Fitting an antibody Fv to archaeal ribosomal protein L30

Glutamate is the signature residue of this site on the archaeal 50S ribosomal protein L30. It recurs along a short helix and the loop that follows, with hydrophobic side chains in between. All structures and outcomes described here come from computer models, not from experiments.

Target sequence: MSKLVAVKVRGSIDANQKVKKTLQTLGLEKKNQARVMEDTDSNKGNMQQAKDYIAYGEVSDDFAEEIGEVGETVSLSPPSGGFKSTKRQYHQGGSLGNRDDMESLLKKMN

Starting design: VH: EVQLQQSGAELVKPGASVKLSCTASGFSKTFPPLHWVKQRPEQGLEWIGRILTLFNQIKYDPKFQGKATITADTSSNAAYLQLSSLTSEDTAVYFCARLSTSGNYWGQGTLVTVSS VL: DIVLTQSPASLAVSLGQRATISCRASESVNDYEIYNFHWYQQKPGQPPKLLIYRGSNLYSGIPTRFSGSGSRTDFTLTINPVEADDVATYYCQQTENFQTAFGGGTKLEIK

A model of the two together, with the target as the first chain:
């Protein structure tokens, strides 16, 4: 079983209003905030809309319990070693967007 | 059924150390984050600290830094609280707890009595 | 560090009447912190029992005569109507990133 986790990677002052509202809905307004959410198409859709400002992906249920309550916004530490580019998607060598290594990233942020 | 079973009461002398245990059963295979809470006779609840058992990361309330040591053994599903340099101020019931809103569970408490 | 100030320290209420218990956090960290306030009941010789989580949500199995309200730094637990089984000490709790603080407690008695 899995959950979704999203982490705010970069500031969103330059985001358009739709993305700012989406980030507010996700509960991710400050850098390094994270939120555990149910693995639903609606939550995935919201994360995709904010993909240029967050890192997100699936984690196991057991791992999610080490991050926070479902629906709770938590403040994490910056990742040890830092983020890669905060302006590129993960598949392009950066930090943003849907990632298959979210557990590894989050361990660096605790 | 989820349970947190704590070790039995302790009668110890000032200056000694004691190690309390808390064994989890009925949880998923992953040992959940556990907290330790102190309650002196007729007093309120004091948070001591917690361990994130997957990350083996520990945080303490500053009052307990140097007094308390929290550890865990995930292979035995047990968490431990060691208290050092005991004084009469350490006489209390010590609870282990999972303080999640999706599952809030407390052990029965362990009475530690420090008597000269 | 956040300090939780609970009031009153003790409260005597007649059966069937309303009890109101307050908890104030010393500072607000962010808007989402208001969802990290919880209320517990503790009877003598027992561990605490969660009543209300995230300010106003009833925990599983808790009667609806318990309710919570509040925002940011000021939270209230209401018991209405008070029953004999409600004689206990009540604690507020605030959590942040798995760190926690408890209020000093409010002892409820029947007069």
């Amino acid at each position: 079983m899995s959950k979704l986790v999203a982490v705010k990677v970069r500031g969103s002052i330059d985001a358009n209003q739709k993305v700012k509202k989406t980030l507010q809905t996700l509960g991710l307004e400050k850098k390094n905030q994270a939120r555990v959410m149910e693995d639903t198409d609606s939550n995935k859709g919201n994360m995709q809309q904010a993909k240029d400002y967050i890192a997100y992906g699936e984690v196991s249920d057991d791992f999610a319990e080490e991050i926070g309550e479902v629906g709770e916004t938590v403040s994490l530490s910056p990742p040890s070693g830092g983020f890669k580019s905060t302006k590129r998607q993960y598949h392009q060598g950066g930090s943003l967007g849907n990632r298959d290594d979210m557990e590894s990233l989050l361990k660096k942020m605790n | 059924e989820v349970q947190l079973q704590q070790s039995g009461a302790e009668l110890v002398k000032p200056g000694a150390s004691v190690k309390l245990s808390c064994t989890a059963s009925g949880f998923s295979k992953t040992f959940p984050p556990l907290h330790w809470v102190k309650q002196r006779p007729e007093q309120g609840l004091e948070w001591i600290g917690r361990i994130l058992t997957l990350f083996n990361q520990i945080k303490y309330d500053p009052k307990f830094q140097g007094k308390a040591t929290i550890t865990a053994d995930t292979s035995s599903n047990a968490a431990y609280l060691q208290l050092s340099s005991l004084t009469s101020e350490d006489t209390a019931v010590y609870f282990c707890a999972r303080l999640s809103t999706s599952g809030n569970y407390w052990g029965q408490g362990t009475l530690v009595t420090v008597s000269s | 560090d956040i300090v939780l100030t609970q009031s009153p320290a003790s409260l005597a209420v007649s059966l069937g009447q309303r009890a109101t218990i307050s908890c104030r956090a010393s500072e607000s960290v962010n808007d989402y912190e208001i969802y990290n306030f919880h209320w517990y009941q503790q009877k003598p010789g027992q561990p605490p029992k969660l009543l209300i989580y995230r300010g106003s949500n009833l925990y599983s199995g808790i009667p609806t005569r318990f309710s919570g309200s509040g925002s940011r730094t000021d939270f209230t637990l209401t018991i209405n109507p008070v029953e004999a089984d409600d004689v206990a000490t009540y604690y507020c709790q605030q959590t942040e990133n798995f760190q926690t603080a408890f209020g000093g407690g409010t002892k409820l008695e029947i007069k």

Numbering runs sequentially along each chain, and binder residues are marked VH or VL. At the start, the VH loops lie against the target's D62 to E69 stretch, while VL Y32 reaches target G27. Each variant is made from and compared with the reference, the best design so far, which stays in place unless a replacement is announced.

1. Problem: VL R54 only grazes target E69 and V70, and VL F98 has no lasting contact. What does VL R54H/F98T do? Solution: The pair is predicted to be very damaging. The model cannot place the variant reliably. Losing a positive charge near an acidic surface may matter, but such faint contacts hardly explain the size of the drop.

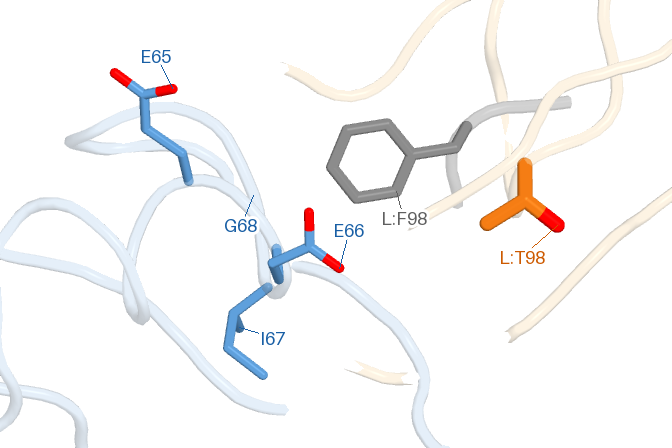
VL F98T is overlaid on the reference pose near target E65 to G68, with the old side chain gray, the new one orange and the target blue. Only one of the repeated predictions is pictured each time, with dashes for its possible hydrogen bonds; only those that persist from model to model count as bonds in the text.

2. Problem: VH F55 rests against target I67 and N110, while VL N30 makes no consistent contact. How does VH F55V with VL N30Q fare? Solution: It is expected to be a weaker binder. Its position is uncertain, but valine is plausibly too short to cover the surface that the aromatic ring reaches.

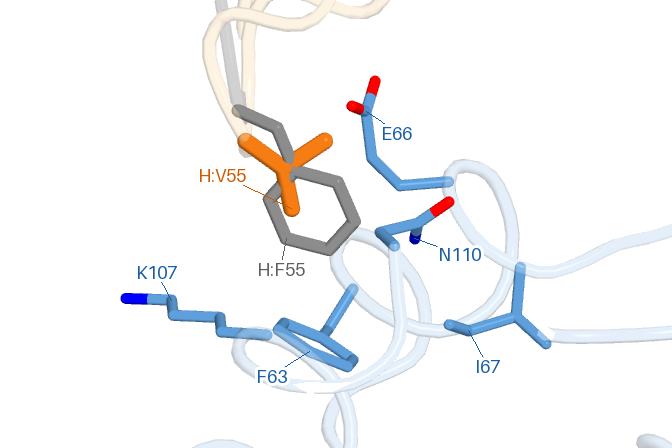
VH F55V is overlaid on the reference pose beside target F63, I67 and N110.

3. Problem: VL Y32 lies against target G27, and VL N36 brushes target E72. What follows from VL Y32W/N36D? Solution: This variant is predicted to bind much worse. No dependable complex emerges. Aspartate could be repelled by the nearby glutamate, or the larger tryptophan ring could fit poorly.

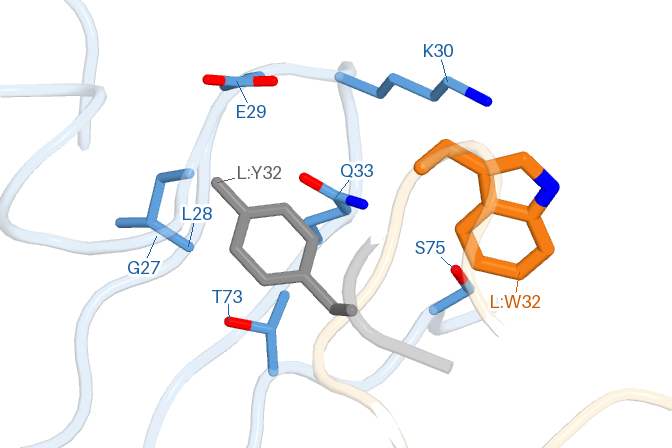
VL Y32W is overlaid on the reference pose near target G27, Q33 and T73.

4. Problem: VH S100 hydrogen-bonds to target E69, and VL Y32 contacts target G27. What happens with VH S100N and VL Y32D? Solution: Together they are predicted to weaken binding. The new contacts cannot be read with confidence. Asparagine can still donate a hydrogen bond, though perhaps not with serine's geometry, and aspartate gives up the ring's broad surface.

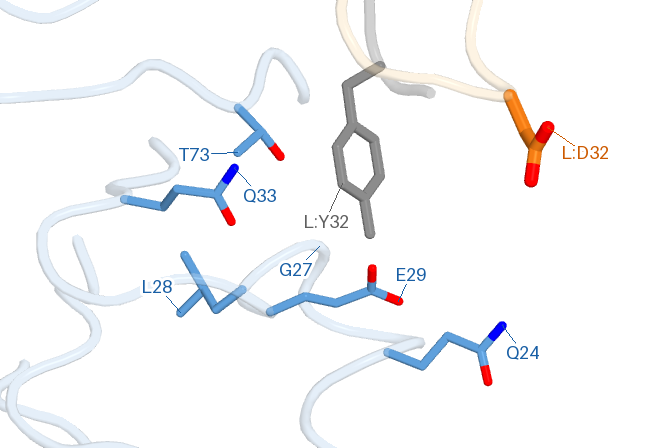
VL Y32D is overlaid on the reference pose near target Q24, G27 and E29.

5. Problem: VH S28 hydrogen-bonds to target D62, and VH R98 forms a salt bridge with target E65. How does VH S28P/R98L compare? Solution: The change is predicted to be damaging. The model settles on no clear pose. Neither new side chain can donate a hydrogen bond to a carboxylate, which probably costs this arrangement some polar support.

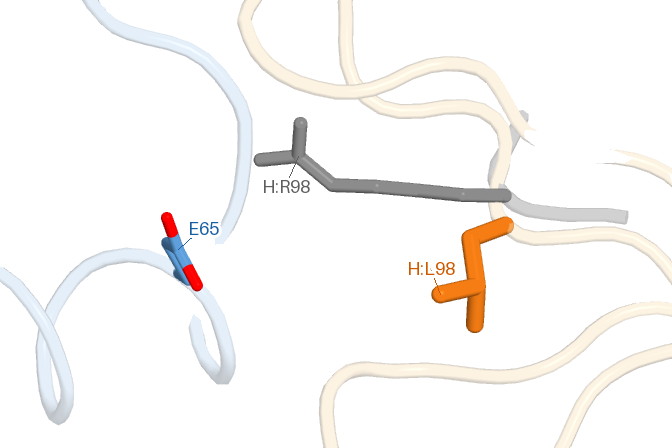
VH R98L is shown with target E65.

6. Problem: VH P33 sits against target E65 and E66, and VH L52 just reaches E66. What is the effect of VH P33L/L52W? Solution: A far weaker binder is expected. Its placement is unresolved. Both side chains grow and may crowd the helix, and losing proline may also loosen the binder's loop.

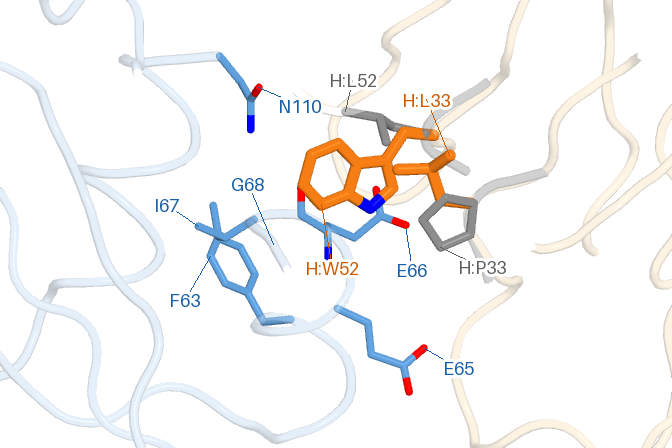
VH P33L/L52W is overlaid on the reference pose beside target F63 and E65 to G68.

7. Problem: VL V29 has no regular target partner, while VL Y32 meets target G27. What comes of VL V29L/Y32D? Solution: The variant is predicted to bind worse, and it has no trustworthy pose. Y32D also appears in variant 4, which casts suspicion on aspartate here, although the edit is not tested alone.

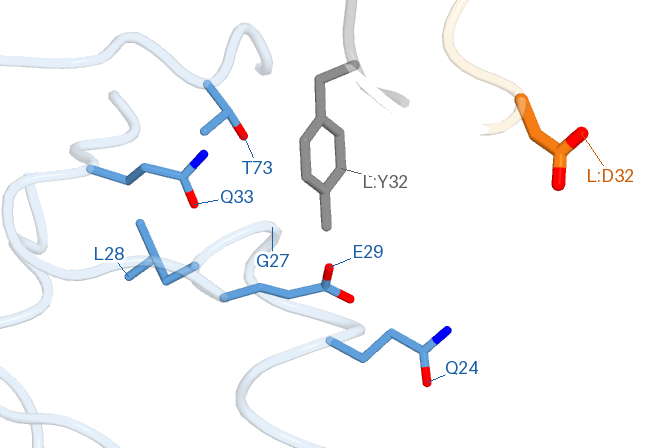
VL Y32D is overlaid on the reference pose with target Q24, G27 and Q33 nearby.

8. Problem: VH F55 leans on target I67 and N110, and VH T101 hydrogen-bonds to target E69, partly through backbone. How does VH F55E/T101V do? Solution: These edits are predicted to weaken binding. The model leaves the docking uncertain. A carboxylate is likely a poor partner for isoleucine, and valine keeps threonine's shape but lacks its hydroxyl.

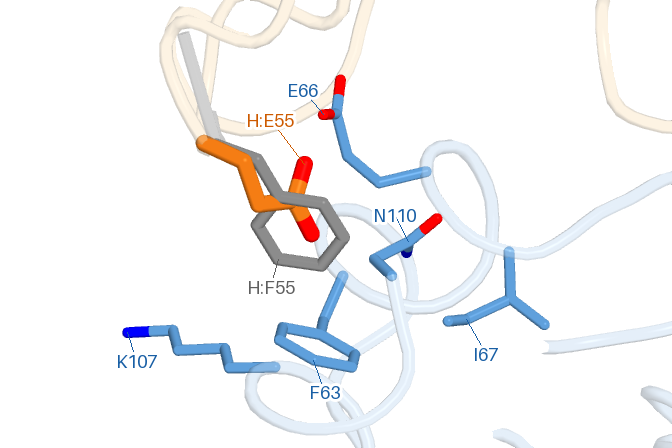
VH F55E is overlaid on the reference pose beside target F63, E66 and I67.

9. Problem: VH F31 skims target E66, and VL N97 makes no lasting contact. What do VH F31S and VL N97A bring? Solution: The pair is predicted to be highly advantageous and becomes the reference. VH S31 makes a backbone hydrogen bond to target E66, and VL A97 nestles against target T73. Elsewhere, VH Q57 gains contact with target L76 and a hydrogen bond to S77, and VL Y32 meets target T25. VH F55 leaves target N110, and VH R98 loses its salt bridge to target E65. Smaller side chains may let the surfaces settle together better, but the credit cannot be divided between the edits.

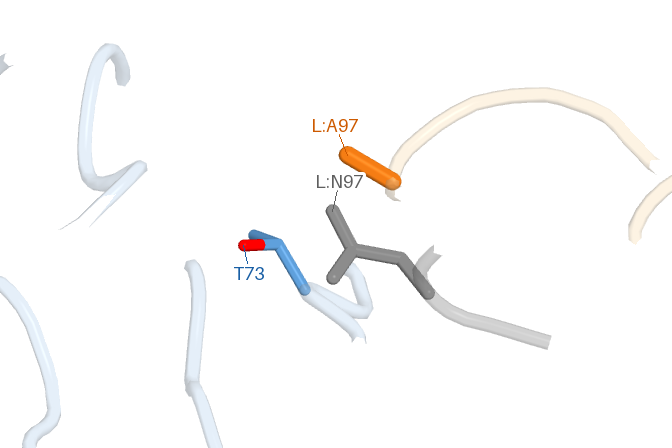
VL N97A is shown beside target T73, with the old binder overlaid on the variant's pose.

10. Problem: In the new reference, VH K29 lies against target D62 and forms a salt bridge with it, while VH P33 contacts target E66. What does VH K29R/P33T do? Solution: It is predicted to bind far worse. No reliable pose is found. Arginine preserves the charge, so its different shape or the loss of proline's rigidity is the likelier cause.

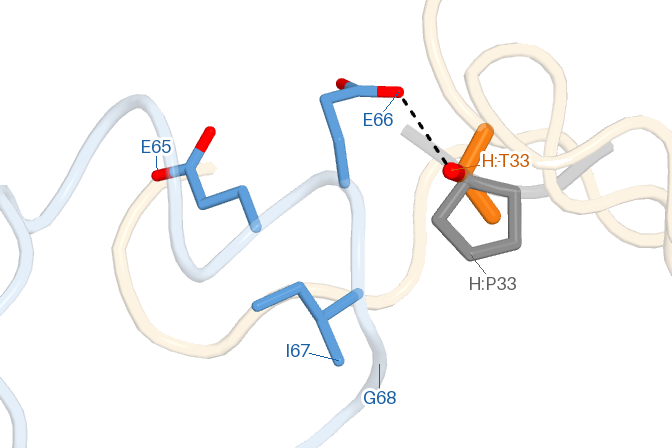
VH P33T is shown with target E65 to G68.

11. Problem: VH T101 hydrogen-bonds to target E69, and VH S102 to target E65. What is the outcome of VH T101V/S102K? Solution: The edits are predicted to weaken binding greatly. The complex is poorly defined. Lysine complements the target's charge, but that apparently does not make up for removing short hydroxyl side chains suited to these glutamates.

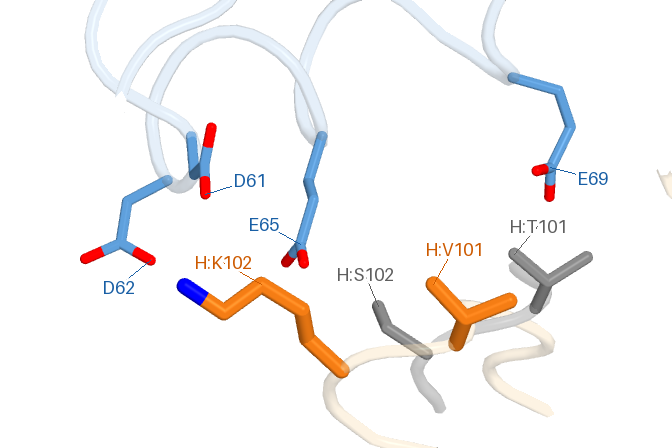
VH T101V/S102K is shown with target D61, D62, E65 and E69.

12. Problem: VH P33 touches target E66, and VL I34 rests against target E38 and V70. How does VH P33G with VL I34L fare? Solution: A much weaker binder is expected. The pose shifts, leaving VH G33 in faint contact with E66 and VL L34 without a stable partner. VH F55 picks up target E66, M109 and N110, but VH T30, S31 and L52 lose their interactions with target D62, E66 and V74, respectively. Flexible glycine may no longer hold the loop in shape, and leucine's different branching may add to the loss.

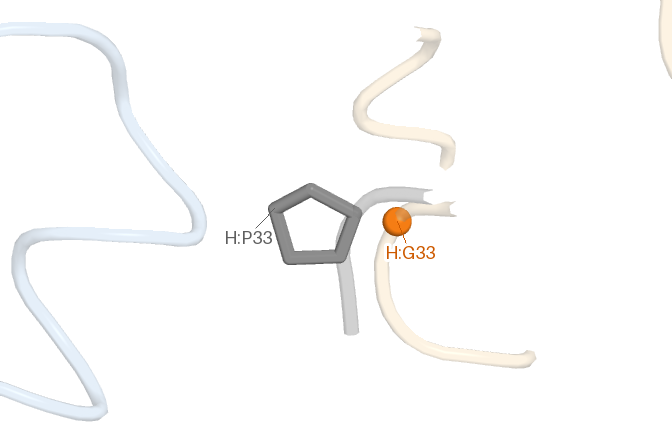
VH P33G is shown with the old binder overlaid on the variant's pose and no target residue close enough to draw.

13. Problem: VL I34 contacts target E38 and V70, and VL A97 contacts target T73. What happens with VL I34N/A97N, which restores the starting residue at 97? Solution: The combination is predicted to be severely damaging, and the model cannot position it with confidence. Polar amides may suit these nonpolar contacts poorly. Because VL I34 changes too, this does not isolate the value of alanine.

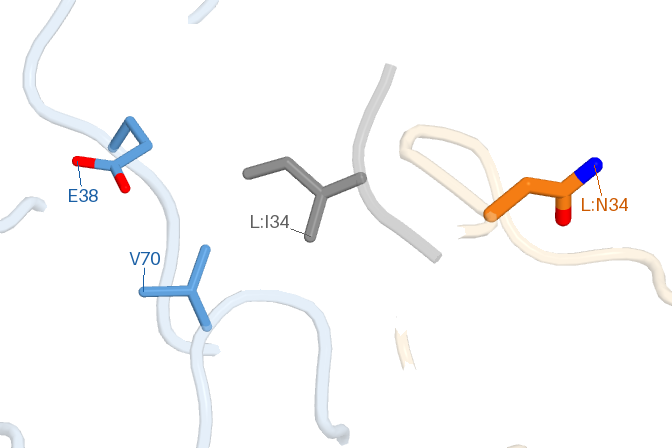
VL I34N is overlaid on the reference pose beside target E38 and V70.

14. Problem: VH T101 hydrogen-bonds to target E69, and VL Y32 lies against target T25. What results from VH T101E with VL Y32E? Solution: The variant is predicted to bind much worse. Its pose is in doubt, but a glutamate replacing a hydrogen-bond donor beside E69 would probably be repelled.

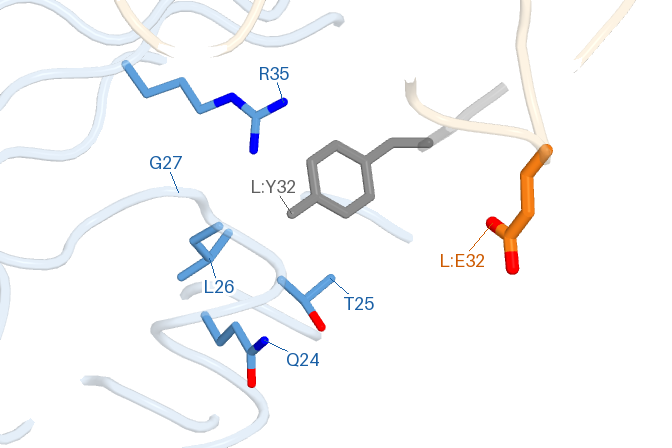
VL Y32E is overlaid on the reference pose near target Q24 to G27 and R35.

15. Problem: VH S100 hydrogen-bonds to target E69, and VL F98 now sits against target Q33. How does VH S100E with VL F98T compare? Solution: This pair is predicted to weaken binding sharply. VH E100 brings its negative charge close to E69, and VL T98 keeps no consistent contact. Repulsion and lost packing probably both contribute.

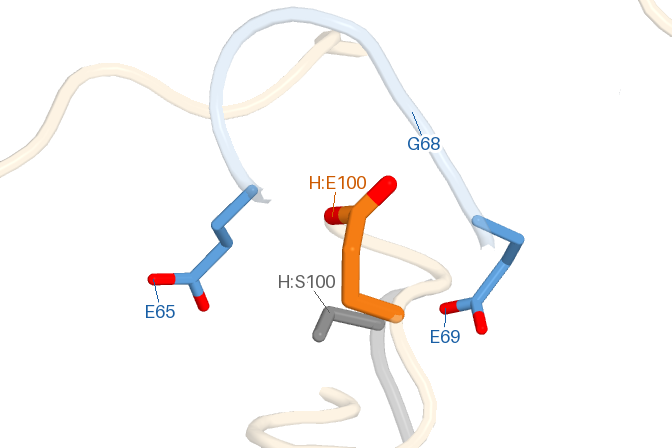
VH S100E is shown with target E65, G68 and E69.

16. Problem: VH T30 touches target D62 and E66 and hydrogen-bonds to E65, while VL I34 meets target E38 and V70. What do VH T30R and VL I34P do? Solution: The result is expected to be a far weaker binder. No convincing pose emerges. Arginine may be too bulky for threonine's place despite its favorable charge, and proline may distort the VL loop.

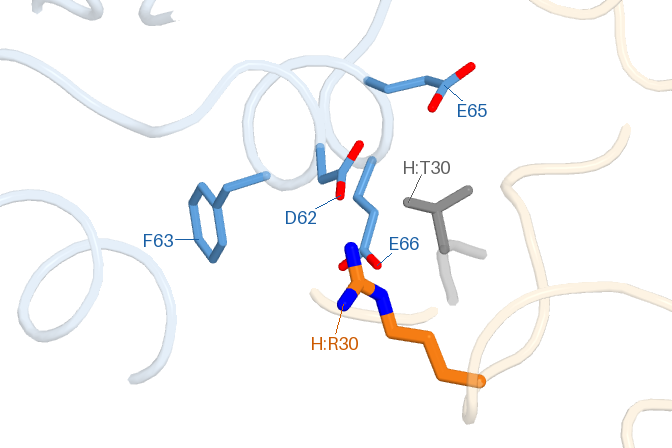
VH T30R is overlaid on the reference pose beside target D62, F63, E65 and E66.

17. Problem: Neither VH G103 nor VL D31 makes a lasting target contact. What is the effect of VH G103H with VL D31F? Solution: The pair is predicted to strengthen binding and becomes the reference. VH H103 rests against target E65 and hydrogen-bonds to it, and VL F31 lies against target R35. VH P33 gains target I67 and G68, and VH S100 gains packing with E65, while VH S100 and T101 give up their hydrogen bonds to target E69. Histidine can donate to a carboxylate and an aromatic ring pairs well with arginine, so either edit could account for the gain.

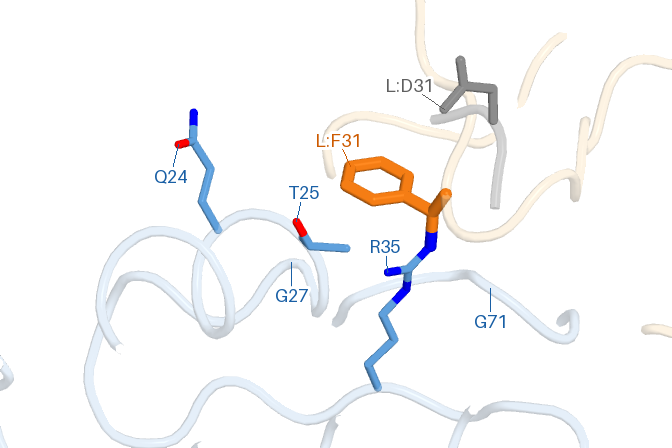
VL D31F is shown with target T25, G27, R35 and G71.

18. Problem: VL Y32 now hydrogen-bonds to target N46, and VL I34 only brushes target V70. What follows from VL Y32E/I34V? Solution: The edits are predicted to be tolerated, with little change, and are not carried forward. VL E32 contacts target T25, and VL V34 grazes target R35, V70 and G71. VH T30 gains contact with target E65, and VH T101 makes a backbone-to-backbone hydrogen bond with target G68. Valine keeps isoleucine's branching, which may soften the change. Tolerance of Y32E points toward VH T101E as the trouble in variant 14, though the references differ.

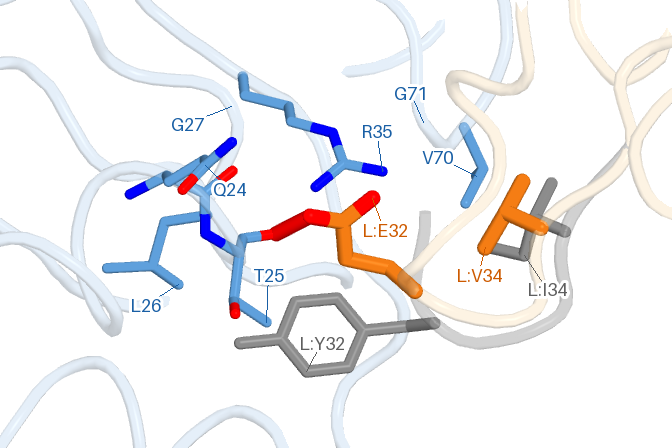
VL Y32E/I34V is shown with target T25, R35, V70 and G71.

The best design overall is variant 17, which carries VH F31S/G103H and VL D31F/N97A. It is predicted to bind far better than the start, with moderate confidence in the modelled interface.

Final design: VH: EVQLQQSGAELVKPGASVKLSCTASGFSKTSPPLHWVKQRPEQGLEWIGRILTLFNQIKYDPKFQGKATITADTSSNAAYLQLSSLTSEDTAVYFCARLSTSHNYWGQGTLVTVSS VL: DIVLTQSPASLAVSLGQRATISCRASESVNFYEIYNFHWYQQKPGQPPKLLIYRGSNLYSGIPTRFSGSGSRTDFTLTINPVEADDVATYYCQQTEAFQTAFGGGTKLEIK

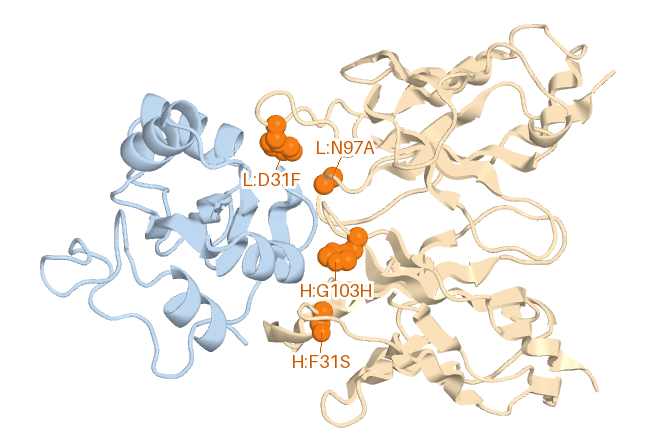
The final complex is shown with the target pale blue, the binder pale orange and the side chains that differ from the start as orange spheres.

So what does this target want? The predictions favor hydrogen-bond donors around its acidic residues. Target E65 is served by VH S100, S102 and H103, and target E69 by VL H38 and T95. VH T101 and VL N36 bond to the backbone of target V70, and the small VH S31 makes a backbone hydrogen bond to target E66. Positive charge fits at VH K29, opposite target D62, and VL R54, opposite target E38.

The models also favor nonpolar cover. VH F55 sets its ring against target F63, I67, L76 and L106, flanked by VH L52 and L54, while VH Q57 reaches target S75 to S77. VH P33 fits against target I67 and G68, VL F31 against R35, and VL F98 against T73.

Since edits come in pairs, the warnings are inferences. The predictions disfavor acids at VH 100 and 101, replacing VH P33 or F55, and long basic side chains at VH 30 or 102. At VL 34 they favor isoleucine or valine, while VL 32 has some latitude in the final pose.